The target is an Asp23/Gls24 family envelope stress response protein from Candidatus Nealsonbacteria.

Here is the target sequence: MARIAVCNLSERELKDTEKIDVIARVVIRAILSIPRIELKKEDISFTFPRDFTGKSEEVSVVITEASFFREKVNSQIRQVLCRRVIEALQPVLRREARNISVEIKRPK

And here is the starting nanobody, numbered sequentially rather than by an antibody scheme: QVQLVESGGGLVRTGGSLRLSCAASGSTSYLKPMKWYRQAPGLQREWIATIYFYPRNKYASSVEGRFTGSRENEETVYLYLNNLEPEDTAVYYCEVRNHLTGESYWGQGTQVTVSS

Here is the predicted structure of the unmutated complex.
Amino acid sequence: MARIAVCNLSERELKDTEKIDVIARVVIRAILSIPRIELKKEDISFTFPRDFTGKSEEVSVVITEASFFREKVNSQIRQVLCRRVIEALQPVLRREARNISVEIKRPK
Amino acid sequence: QVQLVESGGGLVRTGGSLRLSCAASGSTSYLKPMKWYRQAPGLQREWIATIYFYPRNKYASSVEGRFTGSRENEETVYLYLNNLEPEDTAVYYCEVRNHLTGESYWGQGTQVTVSS
Repeated sequence: MARIAVCNLSERELKDTEKIDVIARVVIRAILSIPRIELKKEDISFTFPRDFTGKSEEVSVVITEASFFREKVNSQIRQVLCRRVIEALQPVLRREARNISVEIKRPK
Repeated sequence: QVQLVESGGGLVRTGGSLRLSCAASGSTSYLKPMKWYRQAPGLQREWIATIYFYPRNKYASSVEGRFTGSRENEETVYLYLNNLEPEDTAVYYCEVRNHLTGESYWGQGTQVTVSS
């Protein structure tokens, strides 16, 4: 099960359930556009953690999935994945690429 | 540009069931969740369901528990109408809005008629 946390959305964004829906959909589409990735939509889940400190201006996407570290998926493919997620989110979030980060992590 | 096509309407007896579908085509990449509305003769168009990609659908109180939405894929949704009653007789429409432009698109509607 791939787990995706989309962090540091504003309170207004978190309450906008239709925007949240678009965010989830475009991220899933970007991930599934990568040929070497063998996930299905059903294998992907989202959380939208609230940052109570309020210190980050950057939207942070953390993707945790073991299969993204298999032999088929090298570091170049992971870099493409991160870039496609950023590119998909820019128009939805109305933020520049430098204000969106994507990190892919191995599960513990 | 987005085109929406509803289908699945028809004539059914009280207590019966139907499955409606709505298929979007065109520039679908940034569409907000598809919504179902209905309009009975002489009444205003009424929102009845929002079919979210994630995480769960929302329904008007008048149909909650009887109608269930599902998503076939990013462009096609279904609305299962169960335990139909004569007051459910209406033209059923789907609607979608483009998140980036704010434009709304409507289908032509599909007639549902529930007889006694």

Every structure I describe is computed, and every verdict on binding is a prediction drawn from those models, not a measurement.

## L31F in CDR1

If I have to sum up the prediction for L31F in a word, it's worse. Binder position 31 hydrogen-bonds to target R25 through its backbone, and phenylalanine keeps that bond without adding a contact of its own. The changes appear elsewhere: binder S29 and Y30 gain hydrogen bonds, while framework residue E74 loses its salt bridge to target R25. That loss may outweigh the gains. The starting design remains our parent sequence, the one each new variant is built on.

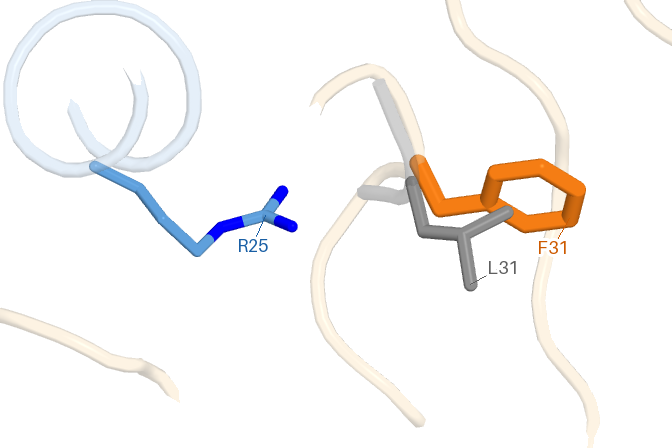
Here is L31F beside target R25, with the old side chain in gray, the new one in orange and the target in blue. Each close-up shows one of several predicted models, with close polar atoms joined by dashes; only those that persist from model to model count as bonds in the text.

## F53G in CDR2

In the F53G variant, predicted recognition of the target is far poorer. The binder's phenylalanine lies against target R25, I28 and K41, with its backbone bonded to D21. With glycine, the binder cannot be placed reliably, so I can't describe new contacts. Removing the ring plausibly both empties part of the interface and loosens the loop. We keep F53.

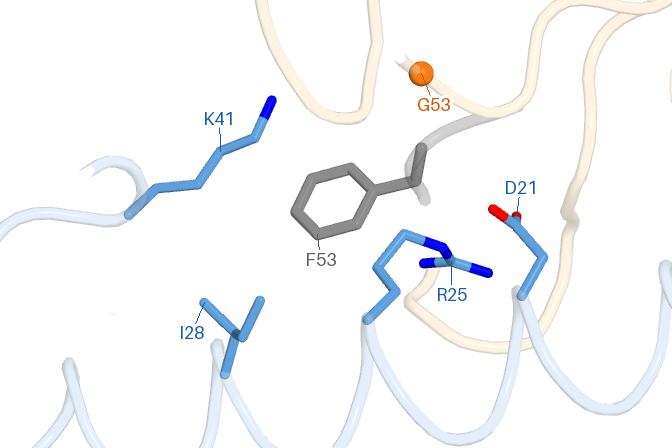
The F53G variant is laid onto the earlier design's pose, among target D21, R25, I28 and K41.

## H99L in CDR3

The H99L variant is predicted to bind the target more tightly than the parent sequence. Histidine touches target K19, V22 and V92 and hydrogen-bonds to the V92 backbone. Leucine keeps only the valines. My reading is that a nonpolar side chain suits this greasy patch better, since burying a polar ring means stripping away water, a cost its hydrogen bond may not repay. We carry H99L forward.

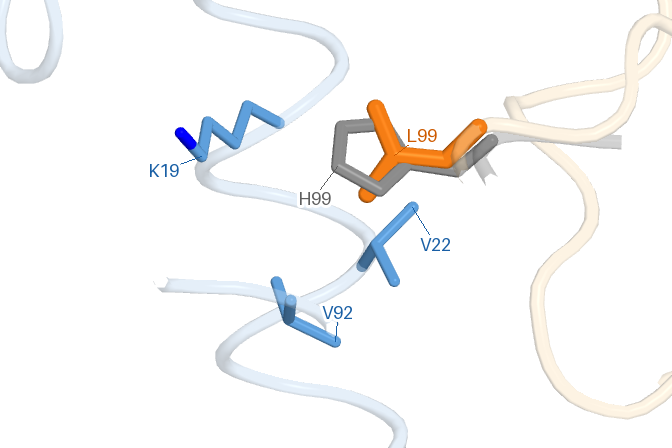
H99L is shown with target K19, V22 and V92.

## P55V in CDR2

Consider P55V. Relative to the parent sequence, modelled affinity is raised. Proline touches only target D21. Valine keeps that contact, reaches target T17 and adds a backbone hydrogen bond to D21. Proline has no amide hydrogen, so replacing it probably frees the backbone to donate to the aspartate. Neighboring contacts shift too, with binder F53 bonding to target K41 and binder Y54 meeting target S45. P55V joins H99L in the parent sequence.

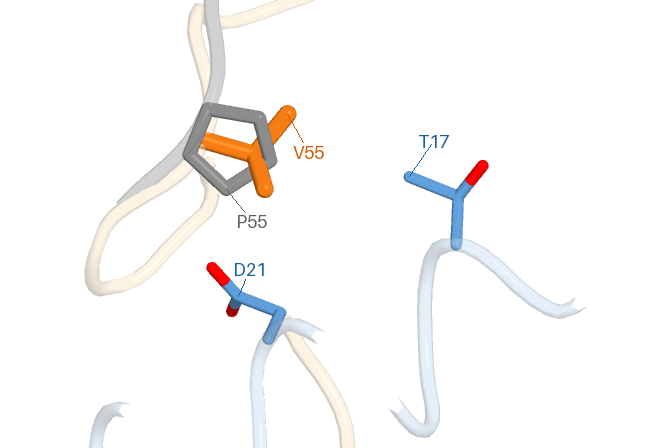
P55V appears beside target T17 and D21.

## Y52K in CDR2

In the Y52K variant, the computed bond with the target is weaker than in the parent sequence. Tyrosine rests against target T17 and D21, whereas lysine touches only D21. You might expect a positive charge to suit this acidic neighborhood, but it forms no salt bridge, and binder K32 loses its own to target E18. The ring's coverage seems more useful, and Y52 stays.

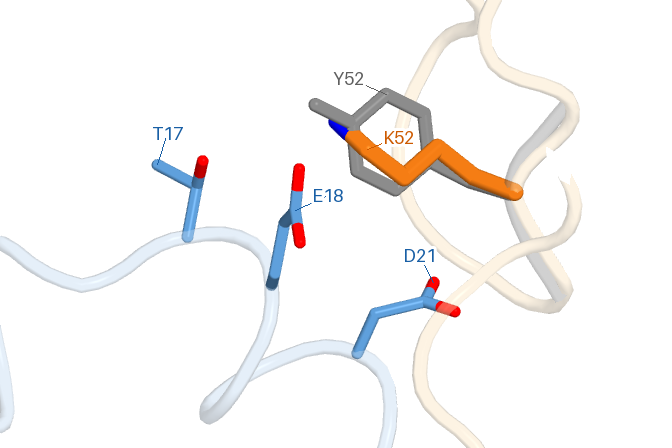
This view shows Y52K with target T17, E18 and D21.

## Y54R in CDR2

In a word, the prediction for Y54R is worse. Tyrosine lies across target A24, S45 and F46, spanning a helix and a strand, and hydrogen-bonds to the F46 backbone. Arginine still touches F46 and reaches I28, but bonds to the target backbone at K41 and I44 instead. Those bonds apparently don't make up for the rigid ring's fit, so we keep Y54.

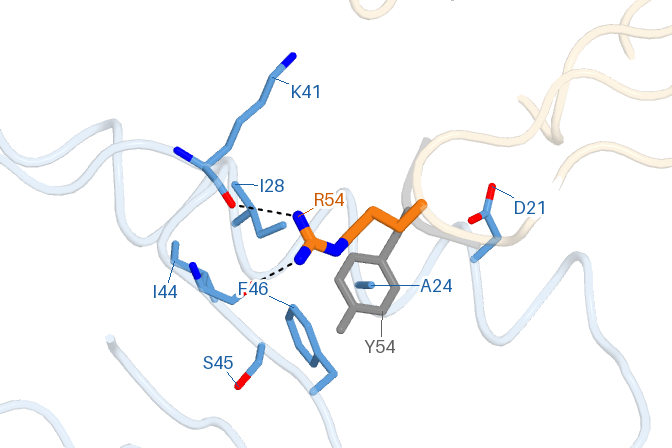
Y54R is drawn among target D21, A24, I28, K41, I44, S45 and F46.

## T28G in CDR1

In the T28G variant, predicted recognition of the target is intact. Threonine's backbone hydrogen-bonds to target R25, while glycine only grazes that arginine. Either the bond matters little, or gains elsewhere offset it, such as a new bond from binder Y30 to the backbone of target A88. With no clear advantage, the substitution isn't kept.

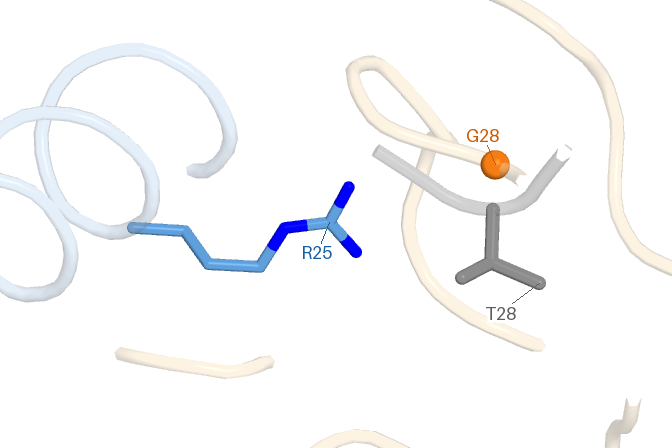
T28G sits next to target R25.

## Y30F in CDR1

The Y30F variant is expected to bind about as tightly as the parent sequence. Both rings settle against target V26, P91 and V92, a nonpolar patch on the helices. Since the substitution removes only the hydroxyl, I infer that the ring does the work here. The parent sequence retains Y30.

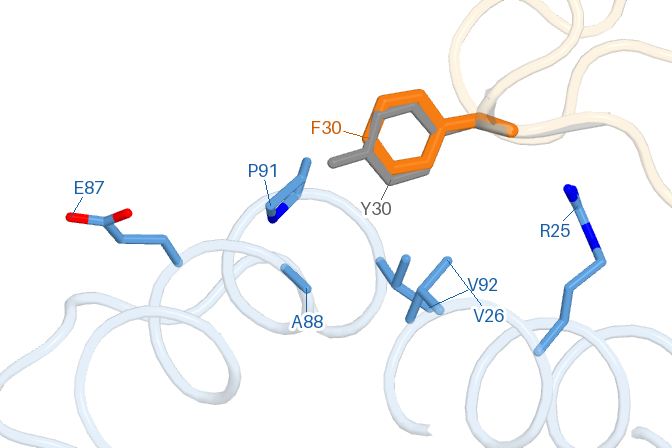
Y30F is shown with target residues including V26, A88, P91 and V92.

## F53Q in CDR2

Now consider F53Q. Predicted affinity is lowered relative to the parent sequence. Glutamine preserves the backbone bond to target D21, but loses the one to K41 and the ring's close fit against D21 and R25. Next door, binder Y54 loses its hydrogen bond to target F46. So the phenylalanine may also help position its neighbor, and we keep it.

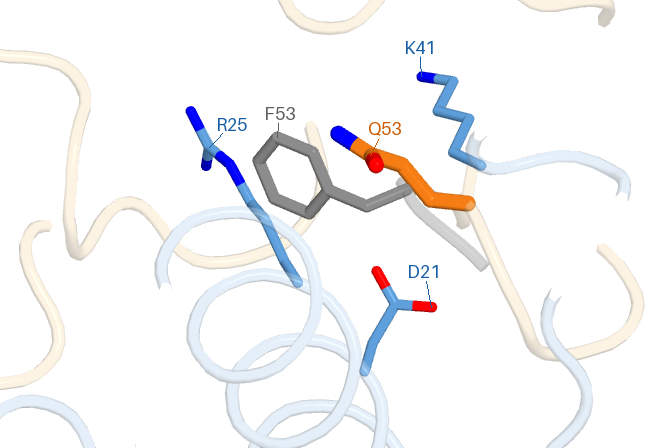
Here is F53Q with target D21, R25 and K41.

## L99P in CDR3

With L99P, the modelled hold on the target is weaker than in the parent sequence. Proline gains a backbone hydrogen bond to target R94 but gives up leucine's contacts with V22 and V92. As in the comparison with histidine, nonpolar coverage of those valines appears to be worth more than a hydrogen bond. Leucine stays.

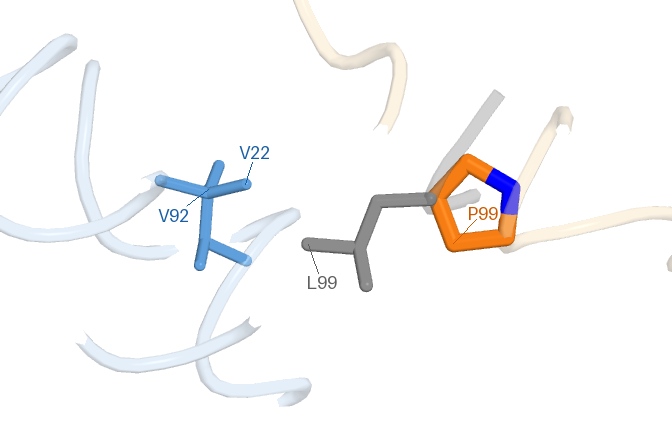
L99P appears alongside target V22 and V92.

## Y54I in CDR2

My one-word summary of the prediction for Y54I is worse. Isoleucine finds plenty to touch, namely target D21, A24, F46 and F48. But its side chain cannot hydrogen-bond to the F46 backbone, and the neighbors lose ground: binder F53 lets go of target K41, and binder V55 of target T17. Hydrophobic contact alone seems insufficient here, so tyrosine remains.

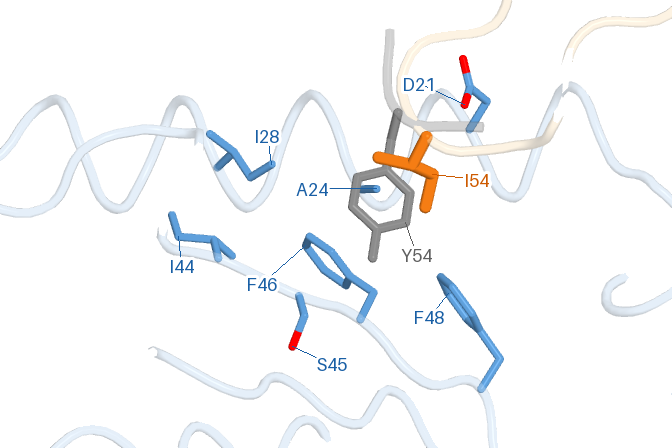
Y54I is drawn with target residues including D21, A24, S45, F46 and F48.

## Y52L in CDR2

In the Y52L variant, computed recognition of the target is poorer. Like lysine, leucine keeps contact with target D21 and loses T17. In both variants, binder T28 also loses its bond to target R25. When a charged and a nonpolar replacement share the same shortfall, I suspect the tyrosine's reach and shape are what count. We leave Y52 in place.

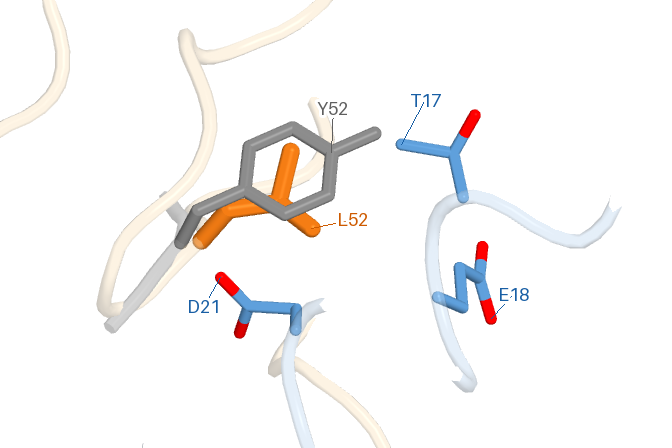
This close-up shows Y52L with target T17, E18 and D21.

## Y54D in CDR2

The Y54D variant is predicted to bind less tightly than the parent sequence. Aspartate keeps the backbone bond to target D21, still touches A24 and even forms a salt bridge with K41. However, it no longer engages the target strand at S45 and F46. Arginine, isoleucine and aspartate all forfeit the bond to the F46 backbone, which may be their common weakness. Y54 is retained.

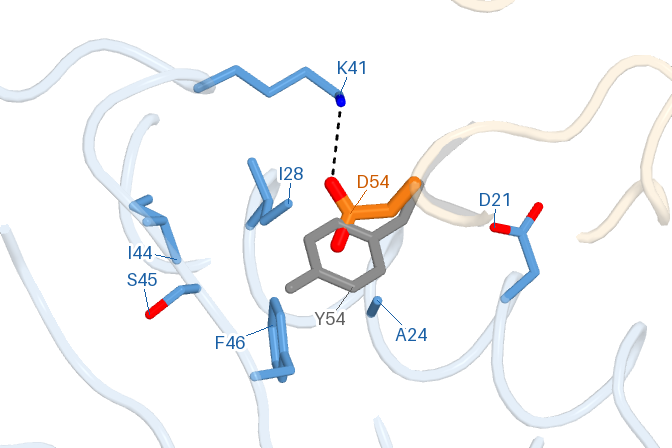
Y54D is shown among target residues including D21, A24, K41, S45 and F46.

## Y30E in CDR1

Take Y30E. Against the parent sequence, expected affinity falls. Glutamate leaves the patch formed by target V26, P91 and V92 and merely brushes R25. Binder K32 also loses its salt bridge to target E18. A carboxylate is costly to bury against hydrocarbon, which probably explains why it can't stand in for the ring. We keep Y30.

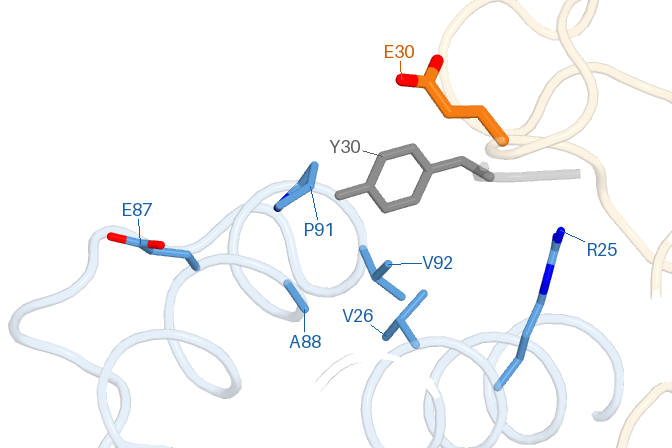
Y30E appears with target residues including R25, V26, P91 and V92.

## F53K in CDR2

In the F53K variant, the predicted bond with the target is far weaker than in the parent sequence. As with glutamine, the ring's contacts with target D21 and R25 disappear, as do the backbone bond to K41 and binder Y54's bond to target F46. Lysine also puts a positive charge near target K41, and that repulsion likely explains the larger penalty. F53 stays.

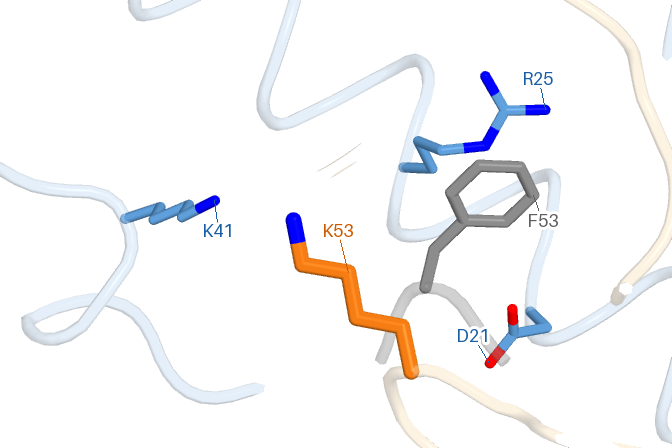
F53K is drawn beside target D21, R25 and K41.

## K32Y in CDR1

If I sum up the prediction for K32Y in a word, it's neutral. Lysine lies against target E18 and forms a salt bridge with it. Tyrosine gives up the charge pairing but still touches E18 and extends to target V22. That looks like an even trade of electrostatics for surface contact, and the parent sequence keeps K32.

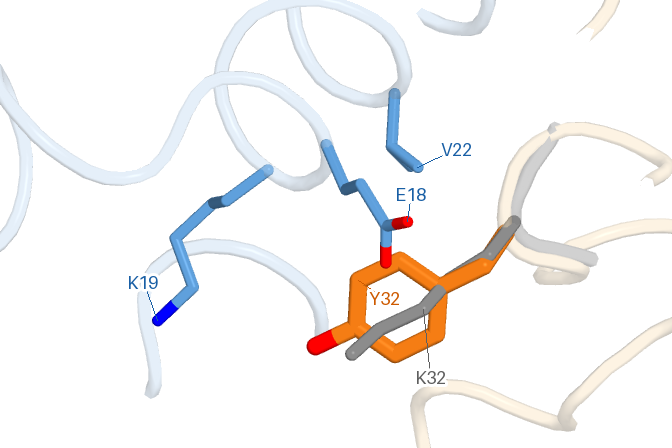
Here is K32Y with target E18, K19 and V22.

## F53V in CDR2

With F53V, modelled recognition of the target is poorer. Valine holds on to target R25 and keeps the backbone bond to D21, but loses the close fit against D21 and the bond to K41. Once again, binder Y54 loses its hydrogen bond to target F46. A small hydrophobic side chain apparently can't fill the ring's place, so we retain phenylalanine.

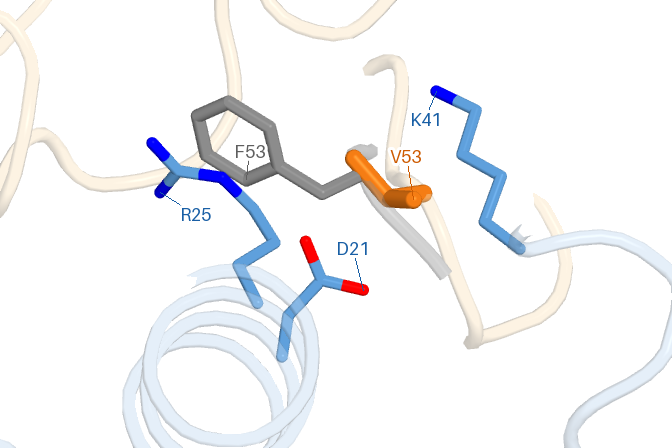
F53V is shown next to target D21, R25 and K41.

## P33Y in CDR1

The P33Y variant is predicted to bind far less tightly than the parent sequence. Proline nestles against target E18 and D21, while tyrosine touches only E18. That modest change in contacts doesn't explain so large a drop. Proline may set the loop's shape, or the site may lack room for a bulky ring, but both are guesses. P33 stays.

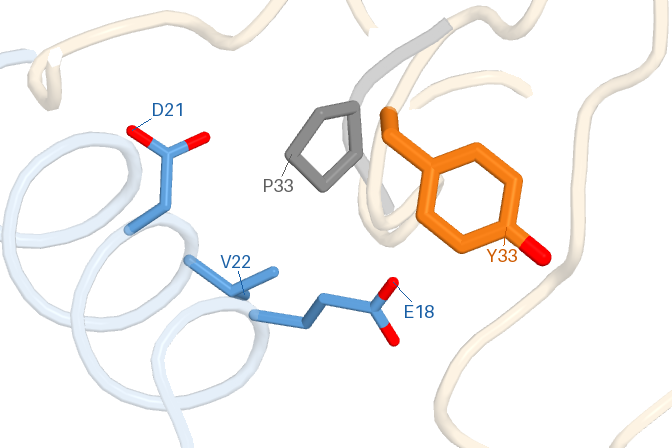
P33Y appears with target E18, D21 and V22.

## Y30N in CDR1

Consider Y30N. Relative to the parent sequence, computed affinity is lowered. Asparagine, like glutamate, loses target V26, P91 and V92 and makes only glancing contact with R25. Because asparagine is uncharged and phenylalanine is tolerated, the shared problem is probably the missing nonpolar ring. We keep Y30.

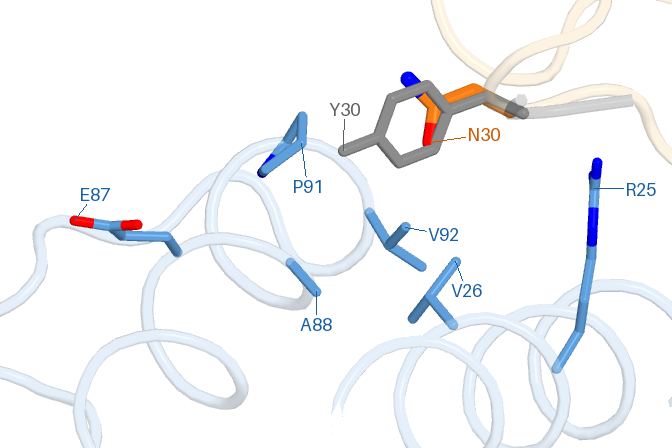
Y30N is drawn with target residues including R25, V26, P91 and V92.

## What this target wants

The best design overall carries H99L and P55V. It is predicted to bind far better than the starting nanobody, and its interface is modelled with confidence.

Here is its sequence: QVQLVESGGGLVRTGGSLRLSCAASGSTSYLKPMKWYRQAPGLQREWIATIYFYVRNKYASSVEGRFTGSRENEETVYLYLNNLEPEDTAVYYCEVRNLLTGESYWGQGTQVTVSS

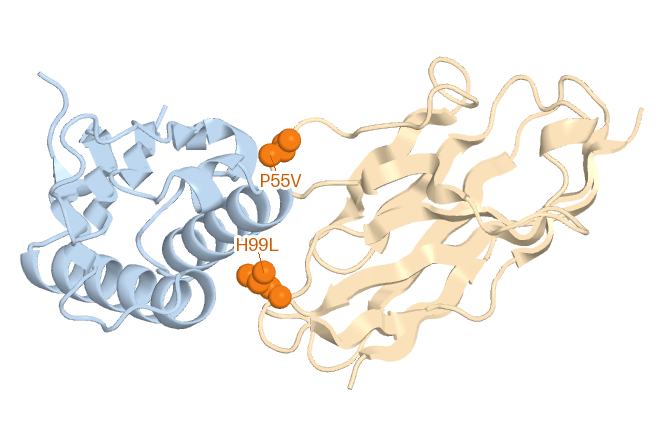
The whole final complex shows the target in pale blue and the binder in pale orange, with the substituted side chains V55 and L99 as orange spheres.

The predictions favor a CDR2 that presents aromatic side chains while its backbone, from 53 to 55, hydrogen-bonds to target D21. Binder Y52 reaches target T17, binder F53 lies against target D21 and R25, and binder Y54 bonds to the target strand at F46. At binder position 55, valine is preferred to proline, probably in part for its free amide.

On the target's nonpolar surface, the predictions favor tyrosine or phenylalanine at binder position 30, covering target V26, P91 and V92, and leucine at binder position 99, covering target V22 and V92. They also favor keeping binder P33. Binder positions 28 and 32 each tolerate the substitution tried, while the salt-bridging binder residues K35 and E74 remain untested.

What the predictions discourage most is glycine or lysine at binder position 53 and tyrosine at 33. More broadly, they argue against giving up a well-seated ring at 30, 52, 53 or 54, even when the replacement offers a new hydrogen bond or salt bridge.